The target is a lipocalin/cytosolic fatty-acid binding domain-containing protein from Neopterygii.

Target sequence: MRLFEATVTVLTLMTACVHADVQPQKDFDLQRFSGKWYRVGIAYDSPAFVQYRNKIRISMGVLTPLDNGNANMSMWSQKSNGCLSDVYIYEKTAVPGLFTYFSARHNRVKDITVVETDYTEYALVLKHKKMNREFTQVALYGRSQTVKPTILEKFREFALNHGFPKESILTPQLLDCCPSGQ

Starting minibinder sequence: SQEQIERRLRQLLRQMQQAEQKLNDFLSGRDPDEHDKGYDYDDDLEELFVELANLVEAYEFVQELGDALAQ

Computed backbone of the complex, before any changes:
């Protein structure tokens, strides 16, 4: 039973992965962060994720700053009838680079930390959702569908240092959806 | 009792299999709830992961109770 293999791994890693003290990018600039980002790396601290890693694809989003300092994050998903999008509203906090998102559909709050970015090639983003358990995603975003190998290594090392199993750290090759296809 | 624990473990195993099926359907692009609009891909996926993780944790807890009773 594959579930039992994932169960043993998860217990060890979930204890190690629950950290909400990661600091955002120094002097974070929302305007420079705006625009198109491809999620080219992803890790979750869930045992189910490891078993389904072959079904995960690159996704794409566009971040649009708002006048009040909030931001819209539009994400695209591929469906049988084309690309569908939804908009996530990232609400600013007192800390630049730290946002919150409220999912009315699921009645959940998610913390979003832009951990590190050079604005022109990559971003490391940590997302933490508190449910009846802690749940954390670490993501690598690229301005294009590929990034330099040294940036991929940086992402993998960041995830490993935060206790994600190496099997849960994915860099998929295929785009899930593309808004340029309109 | 050992019988009650075994019955509970079987129930939880069935629930885990159902949660795994939902997750497989979601990741394959099959959405059994096509009636809903406003699809939040990441949030929906994350809820399915957490549902499965909670069932796994419950299974392990009941398994530990069974081990303790065998002492």
């Amino acid at each position: 039973m594959r579930l039992f293999e994932a169960t043993v791994t998860v217990l060890t890693l979930m204890t190690a992965c629950v950290h909400a003290d990661v600091q955002p990018q120094k002097d974070f600039d929302l305007q420079r962060f705006s625009g198109k980002w491809y999620r080219v790396g992803i890790a979750y601290d869930s045992p189910a994720f490891v078993q389904y890693r072959n079904k995960i694809r690159i996704s794409m989003g566009v971040l649009t700053p708002l006048d009040n300092g909030n931001a819209n994050m539009s994400m695209w998903s591929q469906k049988s009838n084309g690309c569908l999008s939804d908009v996530y509203i990232y609400e600013k906090t007192a800390v630049p680079g730290l946002f919150t998102y409220f999912s009315a559909r699921h009645n959940r709050v998610k913390d979003i930390t832009v951990v590190e970015t050079d604005y022109t090639e990559y971003a490391l983003v940590l997302k933490h959702k508190k449910m009846n358990r802690e749940f954390t995603q670490v993501a690598l975003y690229g301005r294009s569908q590929t990034v330099k190998p040294t940036i991929l290594e940086k992402f993998r090392e960041f995830a490993l240092n935060h206790g994600f199993p190496k099997e849960s750290i994915l860099t998929p090759q295929l785009l899930d959806c593309c808004p340029s296809g309109q | 009792s050992q019988e009650q624990i075994e019955r509970r473990l079987r129930q939880l195993l069935r629930q885990m299999q159902q949660a795994e099926q939902k997750l497989n359907d979601f990741l394959s692009g099959r959405d059994p709830d096509e009636h809903d609009k406003g699809y939040d891909y990441d949030d929906d996926l994350e809820e399915l992961f957490v549902e499965l993780a909670n069932l796994v944790e419950a299974y392990e807890f009941v398994q530990e109770l069974g081990d303790a009773l065998a002492q």

All structures and binding effects here are computed rather than measured, and may be mistaken.

## Mutant 1: N24W, E46Y

In the starting binder, Asn24 lies against target Tyr52 and hydrogen-bonds to Lys55. Binder Glu46 hydrogen-bonds to target Tyr44, touches Phe135 and forms salt bridges with Lys110 and Lys129. Making both aromatic is predicted to impair binding, so the starting design remains the current lead. The mutant cannot be placed reliably, but losing the charge that pairs with two lysines is a plausible cause.

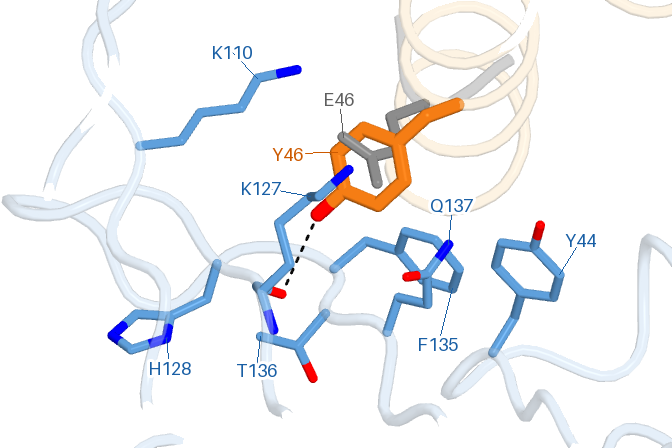
E46Y near target Tyr44, Lys110 and Phe135, with the old side chain gray, the new one orange and target residues blue. Each close-up shows one of several predicted models, with close polar atoms joined by dashes; a bond that most other predictions lack is treated as absent in the text.

## Mutant 2: M16L, E20V, G38W

These binder residues make only glancing contacts: Met16 with target Leu3, Glu20 with Leu3, Gln51 and Tyr52, and Gly38 with Asp86 and Arg105. Together the changes are predicted to diminish binding. No dependable structure shows why, though the binder's loop may struggle to fit tryptophan in place of glycine.

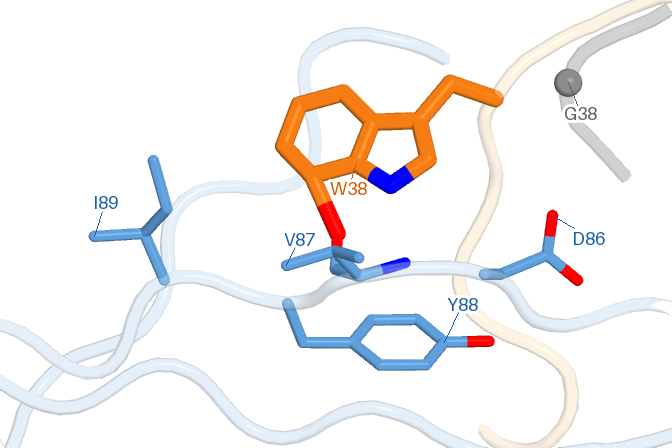
G38W beside target Asp86, Val87 and Tyr88.

## Mutant 3: K37R, D44N, A53G

Binder Lys37 grazes target Arg105, while Asp44 forms a salt bridge with it and hydrogen-bonds to His106. Binder Ala53 rests on target Arg133 and bonds to it through the backbone. Predicted binding is essentially unchanged, and the changes are dropped. Arg37 and Asn44 only brush Arg105, and Gly53 loses Arg133, suggesting that the original contacts are dispensable in this setting.

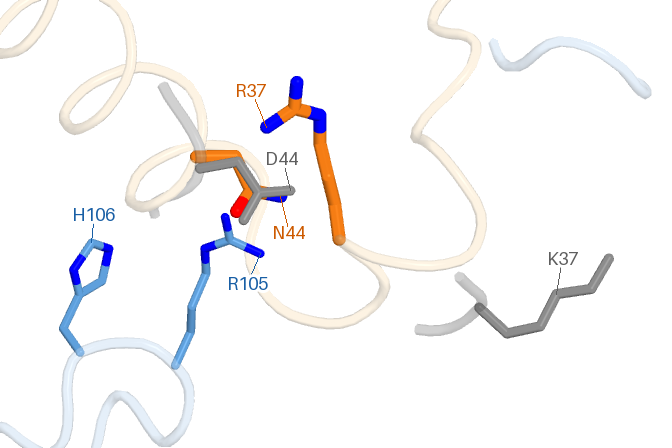
D44N and K37R with target Arg105 and His106.

## Mutant 4: E46Q, E60R

E46Q neutralizes the binder acid paired with target Lys110 and Lys129. E60R reverses a charge that skims target Val8 and Leu11. The pair is predicted to impair binding, and its placement is uncertain. Glutamine keeps roughly the shape of glutamate, so the lost charge may matter, although Arg60 could share the blame.

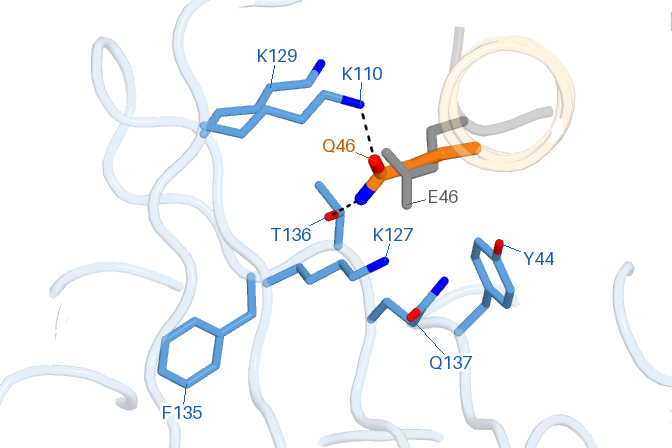
E46Q among target Tyr44, Lys110, Lys129 and Phe135.

## Mutant 5: D43Q, V50E, L52K

On the binder's second helix, Asp43 bonds to target Tyr101 and Lys110, Val50 sits against Met131 and Phe135, and Leu52 touches Leu3 and Ala48. Binding is predicted to hold steady, and the current lead stays. Gln43 hydrogen-bonds to target Lys110 and contacts His106 and Arg108, Glu50 bonds to Asn132, and Lys52 makes little contact. New polar interactions may offset the lost salt bridge and hydrophobic packing.

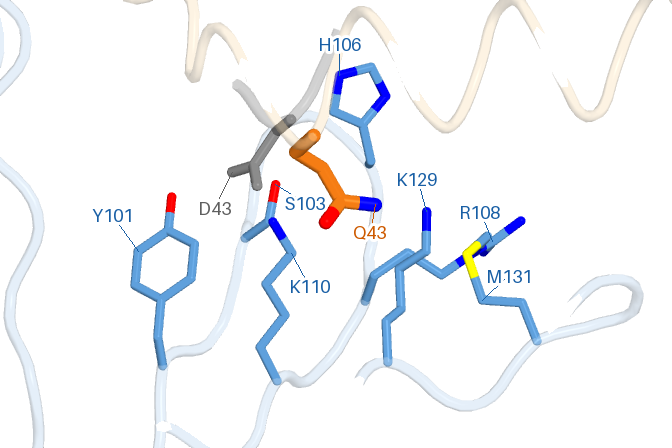
D43Q near target Tyr101, His106, Arg108 and Lys110.

## Mutant 6: L13M, M16I, A53D

In the binder's first helix, Leu13 contacts target Met1 and Phe4, and Met16 grazes Leu3. Ala53, in the second, lies against target Arg133. This combination is predicted to boost binding greatly and becomes the current lead.

Asp53 now nestles against target Ser46 and Pro47, hydrogen-bonding to Ser46 and the backbone of Ala48. Neither Met13 nor Ile16 holds a lasting contact. Asp53 is therefore the likeliest contributor, since a short carboxylate suits exposed backbone amides at the start of a helix, but it is not tested alone.

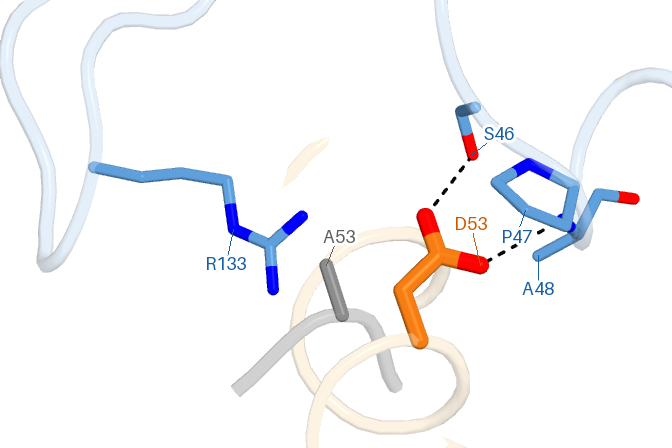
A53D with target Ser46, Pro47, Ala48 and Arg133.

## Mutant 7: L45F

Leu45, in the binder's second helix, only just reaches target Ile56. Phenylalanine here is predicted to diminish binding sharply and is rejected. No reliable structure emerges, and the sparse original contact does not explain the loss. The larger ring may crowd the interface or the binder's own core.

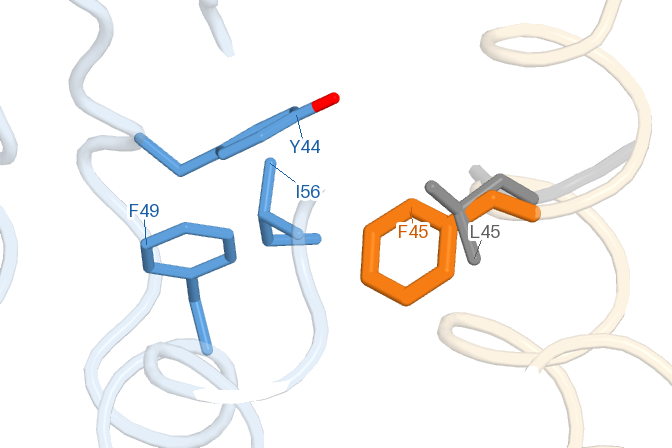
L45F near target Tyr44, Phe49 and Ile56.

## Mutant 8: E20V, F26Y

In the current lead, Glu20 hydrogen-bonds to target Gln51, and the backbone of Phe26 bonds to target Lys79. The changes leave predicted binding about level and are not kept. Tyr26 retains the backbone bond, while binder Asn24 and the backbone of Val20 bond to target Tyr52, perhaps compensating for the lost Gln51 contact.

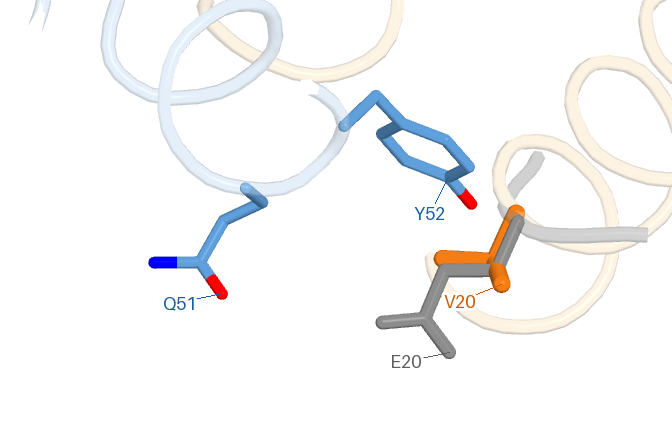
E20V beside target Gln51 and Tyr52.

## Mutant 9: R30N, F49L

Binder Arg30 is a loop residue with no consistent partner. Binder Phe49 occupies a hydrophobic patch formed by target Tyr44, Ala48, Phe49 and Phe135. Little effect on binding is predicted, so the current lead stands. Asn30 brushes target Ser80, and Leu49 reaches the same patch, which suggests that this position does not require an aromatic ring.

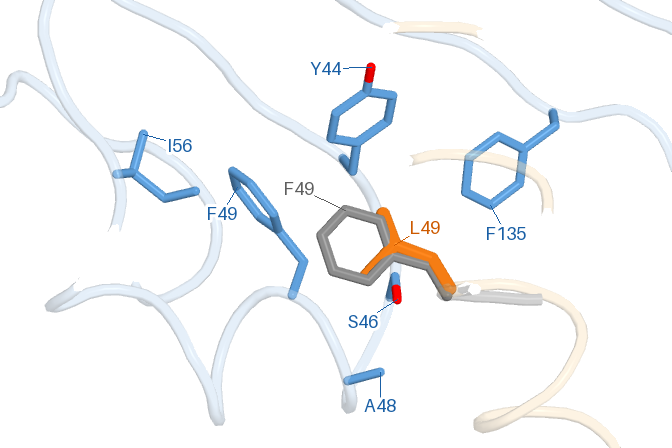
F49L against target Tyr44, Ala48, Phe49 and Phe135.

## Mutant 10: L23R, F26L, Y39M

Binder Leu23 leans on target Tyr52, the Phe26 backbone bonds to Lys79, and loop residue Tyr39 lies across Leu84 and Asp86. Replacing all three is predicted to impair binding severely. The resulting complex is too uncertain to interpret. A charge at a hydrophobic contact, or the loss of two rings that may support the binder's fold, could be responsible.

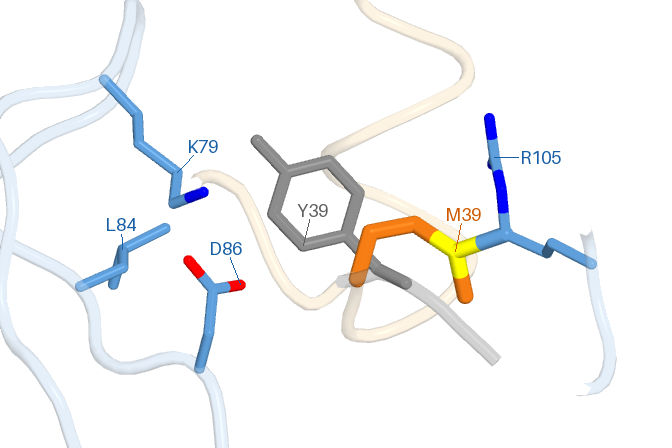
Y39M with target Lys79, Leu84, Asp86 and Arg105.

## Mutant 11: D42Q

Binder Asp42 forms a salt bridge with target Arg39 and a hydrogen bond with Gln137. This single change is predicted to diminish binding. Gln42 still hydrogen-bonds to Arg39 and adds contacts with target Tyr88, but these apparently cannot replace the charge pair and the Gln137 bond.

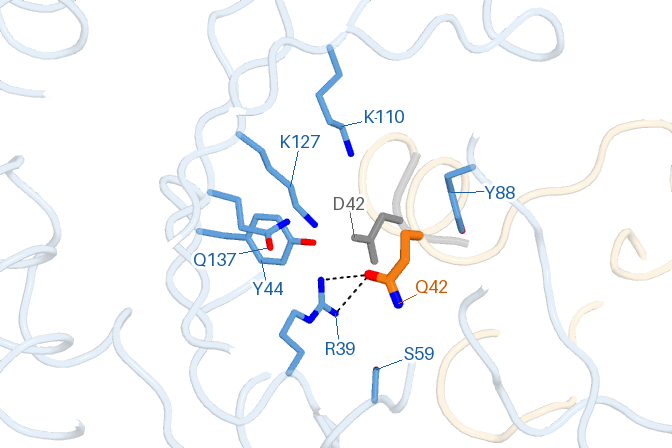
D42Q near target Arg39, Tyr88 and Gln137.

## Mutant 12: D40T

Asp40, in the binder's loop, hydrogen-bonds to target Tyr88 and Tyr101. Threonine is predicted to improve binding, and this mutant becomes the current lead.

Thr40 fits against target Asp86 and Tyr88. Elsewhere, binder Phe26 and Glu34 gain contacts with target Lys79, and Tyr41 with Leu84. Asp40 lies close to Asp86 in the starting model, so a neutral side chain may relieve repulsion and let the loop settle.

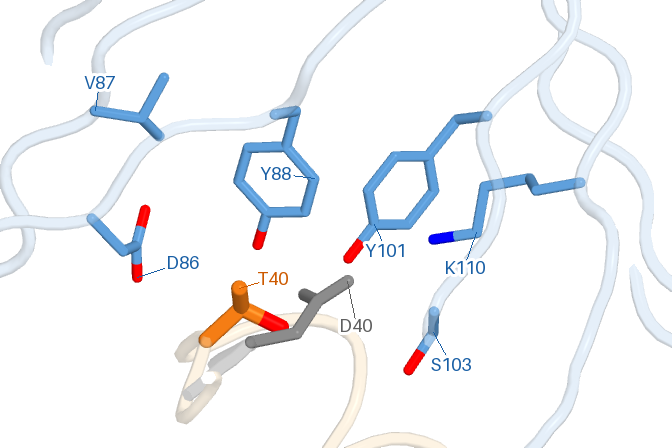
D40T beside target Asp86, Tyr88 and Tyr101.

## Mutant 13: D42Y, D44Q, E47Q

Each of these binder acids pairs with a target arginine: Asp42 with Arg39, Asp44 with Arg105, and Glu47 with Arg108. Neutralizing them is predicted to impair binding. Tyr42 spreads across target Arg39, Ser59, Met75 and Tyr88, while Gln47 bonds to His106 and Gln44 merely grazes it. The extra packing seems a poor exchange for the salt bridges, and binder Phe26 also loses target Lys79.

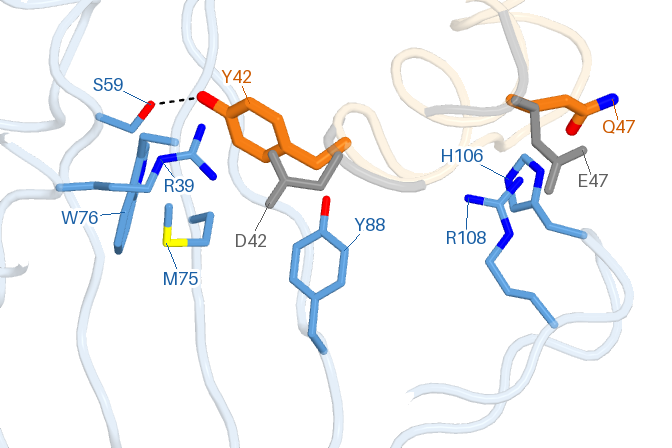
D42Y and E47Q with target Arg39, Ser59, Tyr88, His106 and Arg108.

## Mutant 14: E46R, L52V

Binder Glu46 bridges target Lys110 and Lys129, and Leu52 touches target Ala48. A steep drop in binding is predicted for this pair. Val52 keeps the Ala48 contact, whereas Arg46 loses the salt bridges and puts a positive charge beside Lys110. Repulsion is the probable cause, consistent with the poorer predictions for the other mutants lacking Glu46.

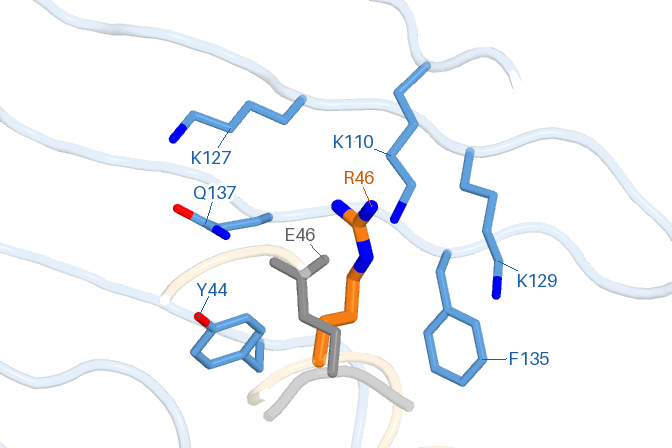
E46R among target Tyr44, Lys110 and Lys129.

## Mutant 15: M13L, L27F

M13L restores the starting residue at a binder position that now has no stable target contact. Leu27, near the end of the same helix, rests on target Tyr52 and Lys55. The mutant is predicted to boost binding, and both changes are kept.

Leu13 remains without a partner. Phe27 keeps the old contacts, reaches target Ile56 and hydrogen-bonds through its backbone to Ser80. The larger ring probably fills this site better, although its effect is not isolated.

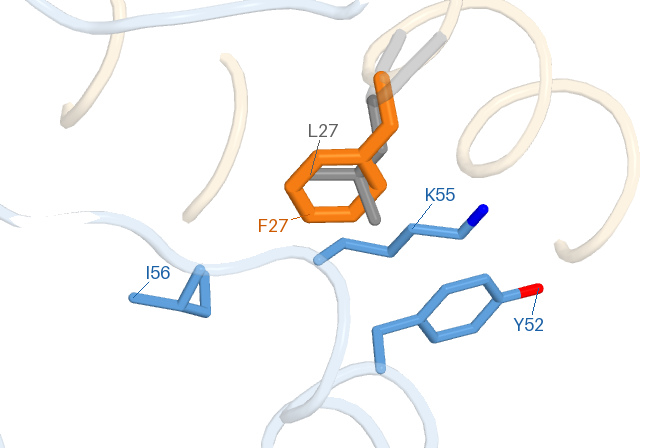
L27F against target Tyr52, Lys55 and Ile56.

## The best design and what the target favors

Mutant 15 is the best design overall. It differs from the start by M16I, L27F, D40T and A53D, and is predicted to bind far better, with a confidently modelled interface.

Final sequence: SQEQIERRLRQLLRQIQQAEQKLNDFFSGRDPDEHDKGYTYDDDLEELFVELDNLVEAYEFVQELGDALAQ

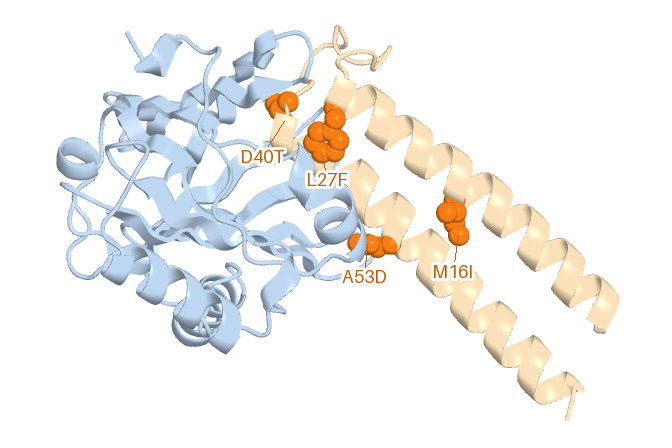
The final complex, with the target pale blue, the binder pale orange and side chains that differ from the start as orange spheres.

The predictions favor an acidic second helix facing the target's basic residues. The strongest cases are binder Asp42 against target Arg39, and Glu46 against Lys110 and Lys129. Binder Asp43, Asp44 and Glu47 extend this network, although amides at 43 and 44 are tolerated in the combinations tried. Aspartate at binder position 53 appears well suited to target Ser46 and the Ala48 backbone.

Other sites favor uncharged side chains. Threonine is preferred to aspartate at binder position 40, beside target Asp86. The best design presents Leu23 and Phe27 to the surface around target Tyr52, and either phenylalanine or leucine at binder position 49 covers the patch around target Tyr44 and Ala48.

The predictions argue against removing the acids at binder positions 42 and 46, and especially against a positive charge at 46 or phenylalanine at 45. L23R, F26L, Y39M and G38W also warrant caution, though each is seen only alongside other changes.